# Substitutions in a nanobody against a YezG family immunity protein

The target is a YezG family immunity protein from Eubacteriales.

Target sequence: MMNDKIYQLIFDAVSDFLPEEWTDLIVYLEHGEEAYSYCFYVKTHGKYIKCFDLNIPEEKLLAAFARIEKKVSTERNKLDKCWSNMTMIIDGNGNMKTDFDYTDLSRGNYHYKKAWKKKYLV

Starting nanobody sequence: EVQLVESGGGTVQPGGSLRLSCEVSGTTDPIILMGWDRQAPGKQRELVATITSDGFLDYADSVKGRFAISRDKDKNTVYLEMNNLKPEDTAVYYCDVILRIGRGLRLRPSWGQGTQVTVSS

Computed backbone of the complex, before any changes:
């Protein structure tokens, strides 16, 4: 089980990037053996927008992800079985849910991510 | 291959000061985060301090006000100024970096071999 403080740290790291009017935030953290792949989607005016389409300077976005990775890796390394990806879901009222997935993504994630988008970007 | 070379460790009395340095070489990948972890015998590795490429500083609560992280903007070098050292600061200190690899948003951590800091009364 990961420490509950980590979820607040994840939100705090990305919250300044969110548009003023948003309803849902979906954060996707993928951990491989040698590299990490992070993104988030924000629902605004009924539509999900990927973090890289929000006109955020790429350096600022990557720096925020690096801060998240430092904290998340510490907690993940304590687990007996390590998840390959984590999805954190927050609505505008602050209700939060976290899903962990253990699918082996070492050989690619295209089909996995296609299904993931259908499941979460509703 | 990325190489991280730590220096500046040693033995000091309580209240003393040390300055750690870490030079990063062997990569053209952008460095997004530089930092320091430490591990005392029998304890889990803990984050000490980080600095991001856009200048965001983060410190463990146990070292705030005593330690200062900085970097040389013209070099791939990160420093940790450690002041008012206490016996509980005794640990191996590891330099670490997070690199951006490829054109995507993939991040890769790397660590140095560590340098011993001993604070003995």
């Amino acid at each position: 089980m990961m420490n509950d403080k980590i979820y607040q740290l994840i939100f705090d790291a990305v919250s300044d990037f969110l548009p003023e009017e948003w309803t849902d935030l979906i954060v996707y953290l993928e951990h491989g053996e040698e590299a990490y792949s992070y993104c988030f989607y924000v629902k605004t005016h009924g539509k999900y927008i990927k973090c890289f389409d929000l006109n955020i300077p790429e350096e600022k976005l990557l720096a925020a992800f690096a801060r998240i990775e430092k904290k998340v890796s510490t907690e993940r390394n304590k687990l007996d079985k390590c998840w390959s990806n984590m999805t954190m879901i927050i609505d505008g009222n602050g209700n939060m849910k976290t899903d962990f997935d253990y699918t082996d993504l070492s050989r690619g994630n295209y089909h996995y991510k296609k299904a993931w988008k259908k499941k979460y970007l509703v | 291959e990325v190489q991280l070379v730590e220096s500046g460790g040693g033995t000091v009395q309580p209240g003393g000061s040390l300055r750690l340095s870490c030079e990063v070489s062997g990569t053209t990948d952008p460095i997004i985060l530089m930092g320091w972890d430490r591990q005392a015998p029998g304890k889990q590795r803990e984050l000490v301090a980080t600095i991001t490429s856009d200048g965001f500083l983060d410190y463990a609560d146990s070292v705030k006000g005593r330690f200062a992280i900085s970097r040389d903007k013209d070099k791939n070098t990160v420093y940790l100024e450690m002041n008012n050292l206490k016996p509980e600061d005794t640990a191996v200190y590891y330099c670490d970096v997070i690199l951006r690899i490829g054109r995507g948003l993939r991040l890769r951590p790397s660590w140095g071999q560590g340098t011993q800091v001993t604070v003995s009364s």

However believable they look, the structures and binding effects described here are computed, not measured.

## D58E, R100Q and P109E

Problem: The starting binder is our first template, the design to beat. Its D58 forms a salt bridge with target K71, its R100 pairs with target E58 and touches L62, and its P109 rests on target Y36. What do D58E, R100Q and P109E do together?

Solution: The mutant is computed to be neutral, so the template stays. Binder E58 keeps the bridge to K71, while Q100 retains only L62. E109 leaves Y36 for a salt bridge with target K70, close to the like-charged target E69. Gains and losses may cancel.

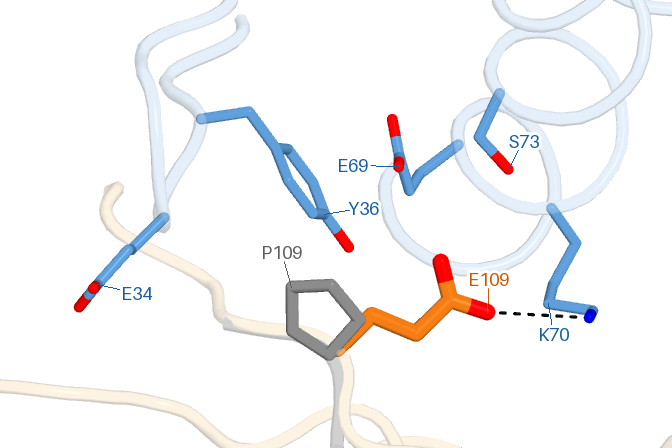
P109E with target E34, Y36, E69, K70 and S73, showing the old side chain in gray, the new in orange and the target's residues in blue. These views use one predicted model apiece and draw its polar contacts as dashes; the description keeps to bonds found in a majority of the models.

## T50S

Problem: Binder T50, in CDR2, only grazes target K70. Does removing its methyl group with T50S matter?

Solution: Predicted binding hardly moves. S50 has no lasting contact with the target, which suggests the methyl group contributes little.

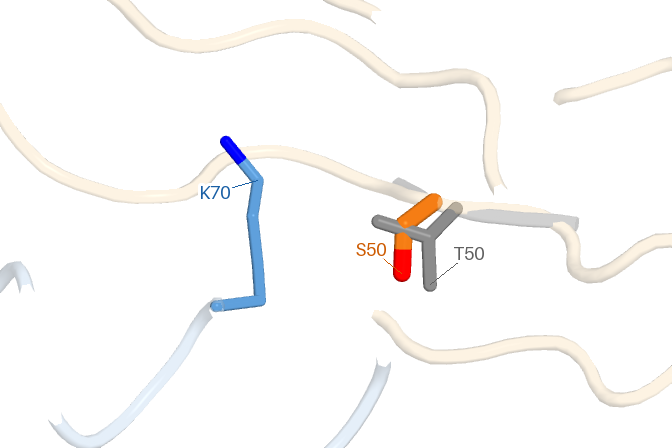
T50S beside target K70.

## S53N

Problem: In CDR2, binder S53 sits against target E59 and hydrogen bonds to it. How does the larger amide of S53N fare?

Solution: This substitution is computed to be neutral. N53 loses the hydrogen bond and just brushes target E59 and A63, while binder Q44 and T50 gain contacts with target K78 and K70, respectively. The bond may be worth little, or those gains may offset it.

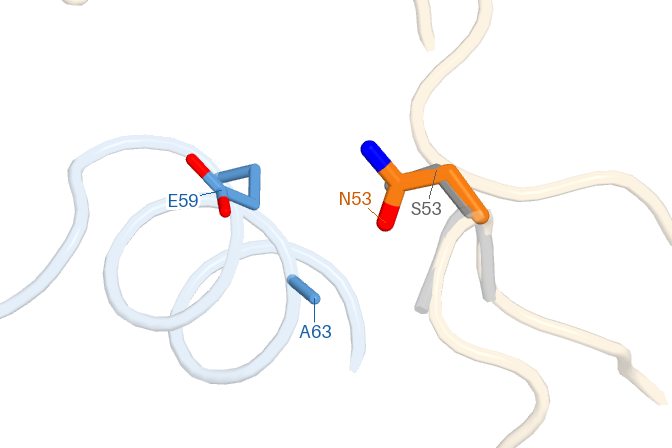
S53N with target E59 and A63.

## T50A

Problem: T50A removes both the hydroxyl and the methyl from the binder threonine that skims target K70. What follows?

Solution: The computed effect is negligible. Like serine, alanine makes no stable target contact here, so the threonine appears dispensable.

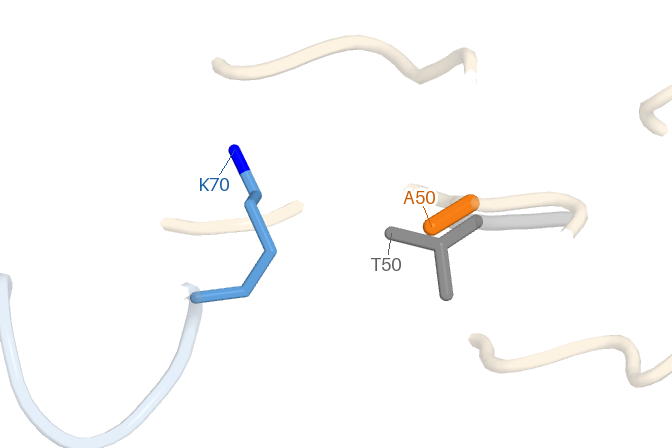
T50A beside target K70.

## L57K, D58N and R100Q

Problem: Binder L57, in CDR2, has no persistent target contact, whereas D58 pairs with target K71 and R100 with target E58. How do L57K, D58N and R100Q perform together?

Solution: The combination is computed to be unfavorable and is dropped. Neither K57 nor N58 holds on to the target, and binder L107 loses target A66. Q100 keeps target L62 and hydrogen bonds to target E58. Since R100Q also appears in a neutral mutant, the likelier cost is removing an acid and adding a lysine near a positively charged target helix, though neither substitution is isolated.

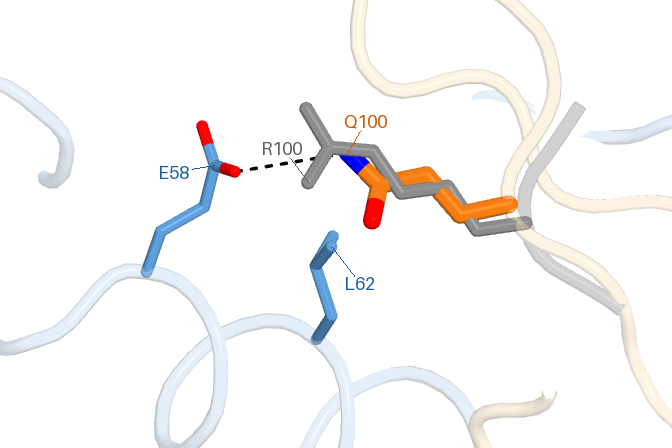
R100Q with target E58 and L62.

## T50D, S53D and F56Y

Problem: In the binder's CDR2, T50 grazes target K70, S53 hydrogen bonds to target E59, and F56 lies against target R67. What comes of T50D, S53D and F56Y?

Solution: Together they are computed to be unfavorable, and the template stands. D50 makes only glancing contact with K70, D53 disengages, and Y56 stays on R67. Asparagine at 53 loses the hydrogen bond at no evident cost, so repulsion between D53 and E59 is a plausible cause, but the other substitutions could contribute.

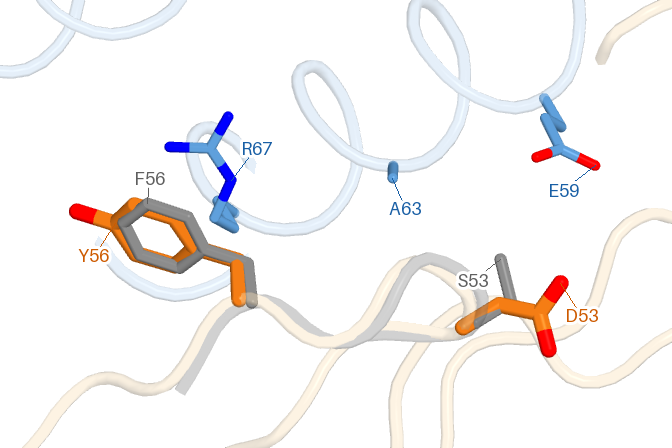
S53D and F56Y with target E59, A63 and R67.

## F56H

Problem: The ring of binder F56 leans on target R67. What happens when F56H makes it smaller and more polar?

Solution: Modelled binding stays about level. H56 still meets R67, while packing around target K70 shifts from binder L33 and I98 to L47 and T50. The R67 contact apparently does not require a phenyl ring.

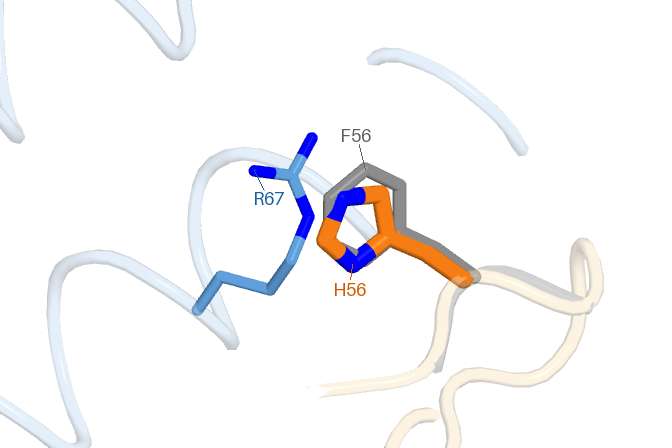
F56H beside target R67.

## L33P

Problem: Binder L33, in CDR1, nestles against A66, R67 and K70 on a target helix. What does L33P do?

Solution: Proline is computed to be strongly unfavorable, so leucine stays. P33 reaches only A66. Binder T52 also loses target R67, and binder L47 and D58 both lose target K71. Proline restricts the backbone and lacks an amide hydrogen, so it may distort the surface that holds these residues against the helix.

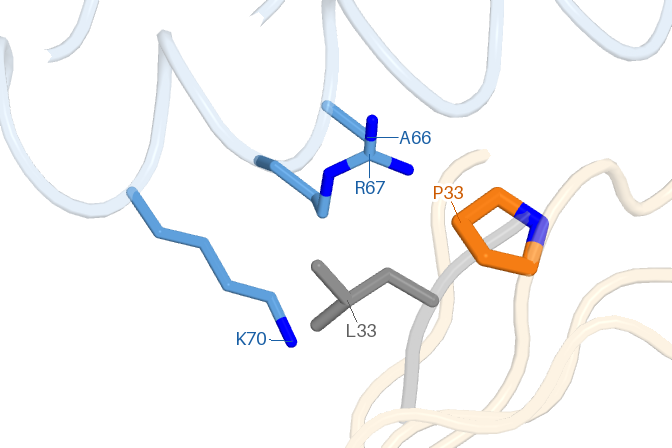
L33P with target A66, R67 and K70.

## D96E

Problem: Binder D96, in CDR3, forms a salt bridge with target K70. Does lengthening the acid with D96E change anything?

Solution: The computed result is a tie. E96 keeps the bridge and adds packing against K70, while binder L47 loses target K71. Charge probably matters more than reach here.

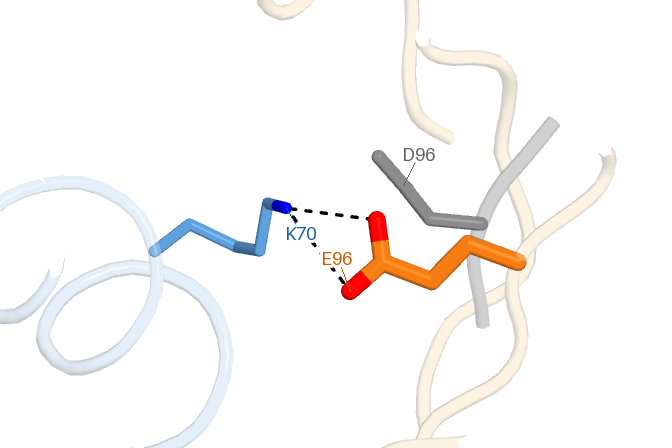
D96E beside target K70.

## L33I, S53G and R108W

Problem: Binder L33 contacts target A66, R67 and K70, S53 bonds to target E59, and R108 in CDR3 skims target E34 and A35. What is the effect of L33I, S53G and R108W?

Solution: This mutant is computed to be highly unfavorable and is discarded. It cannot be placed reliably on the target, so no contacts explain the result. Position 33 is a suspect, given the proline mutant, but any of the three substitutions could be responsible.

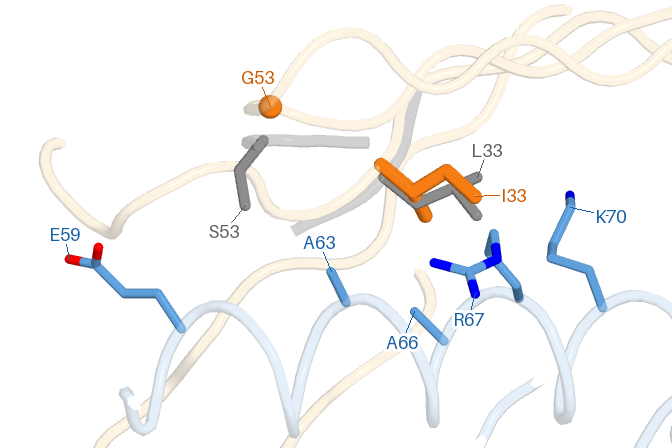
L33I and S53G with target E59, A63, A66, R67 and K70.

## L105Y

Problem: Binder L105, in CDR3, sits on a hydrophobic patch formed by target F52 and L62. How does L105Y fare?

Solution: Tyrosine is computed to be favorable, and this mutant becomes the template. Y105 keeps both contacts and also lies against target E58, hydrogen bonding to it. The ring likely suits the nonpolar patch while the hydroxyl reaches the acid at its edge.

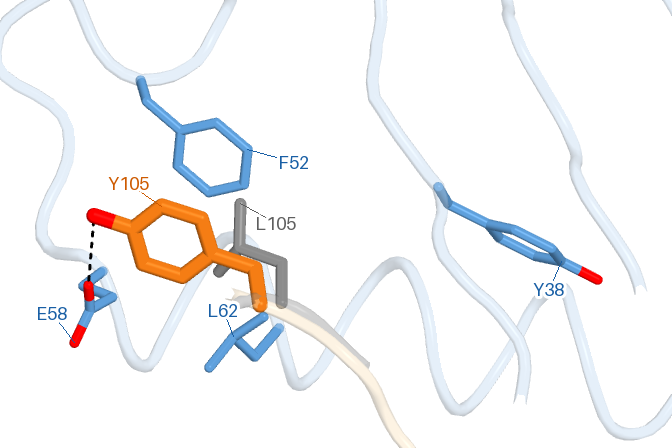
L105Y with target Y38, F52, E58 and L62.

## D58E

Problem: Binder D58, in CDR2, pairs with target K71. What does D58E do on its own?

Solution: It is computed to be neutral and is not kept. Binder E58 makes the same salt bridge, and binder L47 shifts from target K71 to K70. Either acid seems to serve.

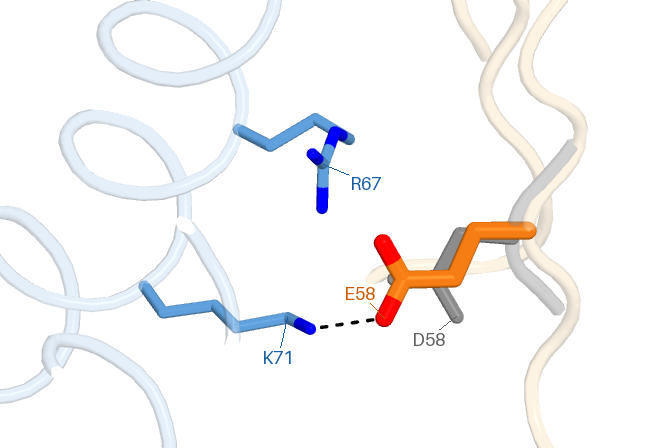
Binder D58E with target R67 and K71.

## I101W

Problem: Binder I101, in CDR3, makes faint contact with A35 in a target loop. What does the much larger side chain of I101W do?

Solution: Predicted binding is essentially unchanged. W101 settles onto A35, and binder R108 gains a salt bridge with target E34. Contacts with this loop may be too peripheral to count for much.

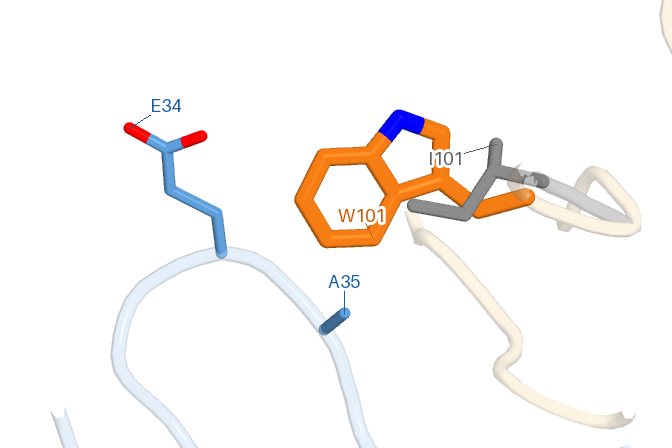
I101W with target E34 and A35.

## P109E

Problem: Binder P109, in CDR3, rests on target Y36. What happens when P109E is made alone?

Solution: The substitution is computed to be favorable and joins L105Y in the template. E109 again bridges to target K70, an attraction that seems to outweigh both the nearby target E69 and the lost Y36 contact. In the earlier neutral combination, the accompanying substitutions may have masked this benefit, although the template also differed.

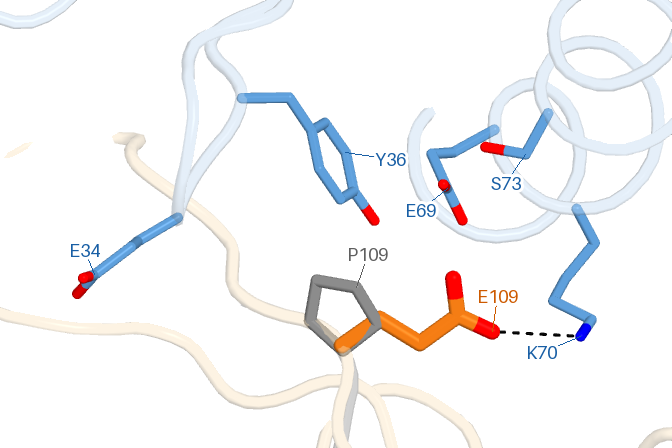
P109E with target E34, Y36, E69, K70 and S73.

## F56T

Problem: F56T replaces the binder ring lying on target R67 with a small polar side chain. How does the mutant compare?

Solution: It is computed to be on a par with the template, which stays. T56 still touches R67, and binder D58 switches its salt bridge from target K71 to R67. Trading one bridge for another plausibly leaves the balance even.

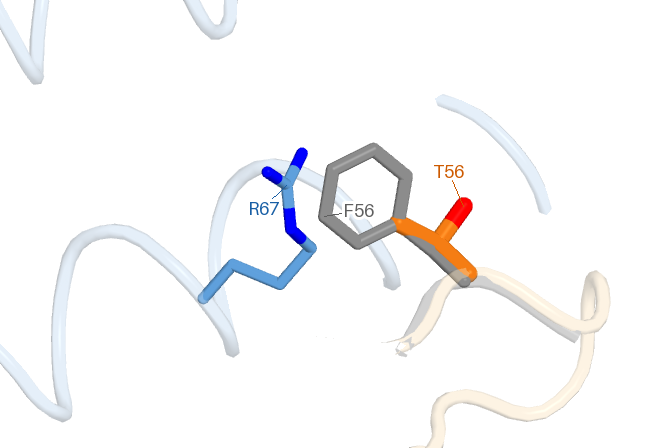
F56T beside target R67.

## Y105R

Problem: Binder Y105 contacts target F52, E58 and L62, with a hydrogen bond to that glutamate. What does the positive charge of Y105R bring?

Solution: The computed outcome is neutral, so tyrosine remains. R105 packs against target F52 and E58 and forms a salt bridge with the latter, but it loses L62 and approaches the positive target K50. Those costs may cancel the new attraction.

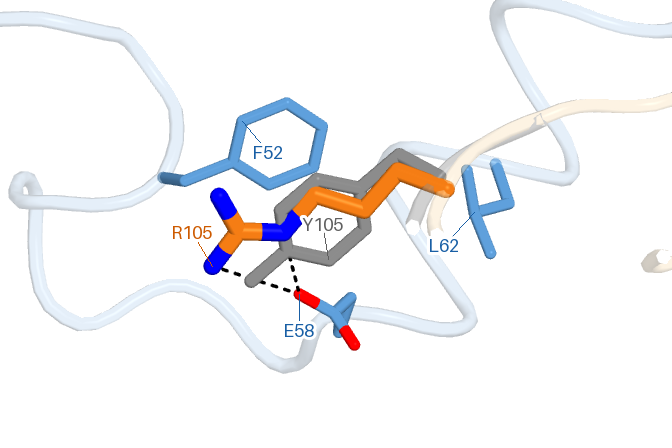
Y105R with target F52, E58 and L62.

## F56T, D58E and I98V

Problem: Binder F56 lies on target R67, D58 pairs with target K71, and I98 in CDR3 contacts target Y36, A66 and K70. What do F56T, D58E and I98V do together?

Solution: The trio is computed to be favorable and is kept. T56 stays on R67, while binder E58 packs against R67 and bridges to both R67 and K71. R67 also gains a hydrogen bond from binder T52 and a salt bridge from binder D54. V98 only brushes Y36 and A66, and binder I32 and L33 lose target A63 and K70, respectively.

A smaller residue at 56 may let the longer acid reach both positive charges. F56T and D58E are each neutral alone, however, and I98V is never isolated, so the credit cannot be divided.

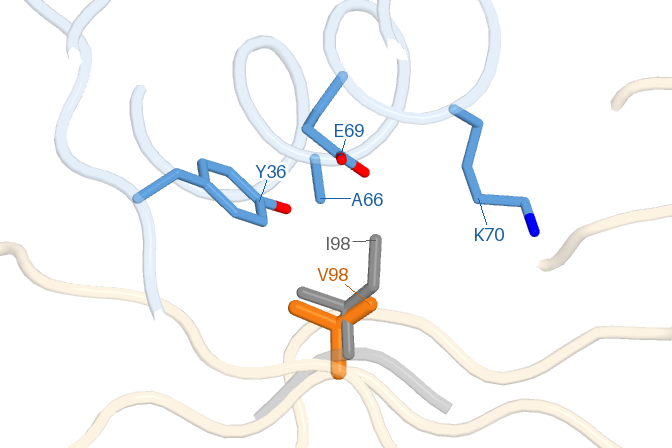
I98V with target Y36, A66, E69 and K70.

## The design with F56T, D58E, I98V, L105Y and P109E

This last mutant is the best overall. It is computed to be far more favorable than the starting nanobody, and its interface is predicted with confidence.

Final sequence: EVQLVESGGGTVQPGGSLRLSCEVSGTTDPIILMGWDRQAPGKQRELVATITSDGTLEYADSVKGRFAISRDKDKNTVYLEMNNLKPEDTAVYYCDVVLRIGRGYRLRESWGQGTQVTVSS

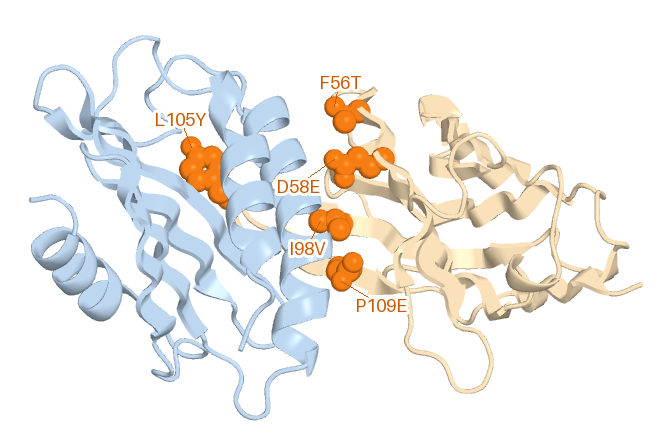
The whole final complex, with the target in pale blue, the binder in pale orange and side chains that differ from the start as orange spheres.

## What this target wants from a binder

The predictions favor acids facing the target's basic helix. Binder D37, D96 and E109 surround target K70, while binder D54 and E58 engage target R67, with the glutamate also reaching K71. Either acid is tolerated at binder positions 58 and 96. Position 56 need not be aromatic, and the best design combines threonine there with glutamate at 58 and valine at 98.

At binder position 105, they favor a long side chain, tyrosine or arginine, that covers target F52 and bonds to target E58. Nonpolar contacts complete the modelled interface: binder I32 on target L62, L33 on target A66, and L107 on target Y36 and A66, with a backbone hydrogen bond to Y36.

The predictions argue against proline at binder position 33, and both mutants that replace this leucine fare very poorly. On weaker evidence from combined substitutions, they also discourage neutralizing the binder's acid at 58 or placing an acid at 53, next to target E59. Trimming binder position 50 or enlarging 101 brings no predicted gain.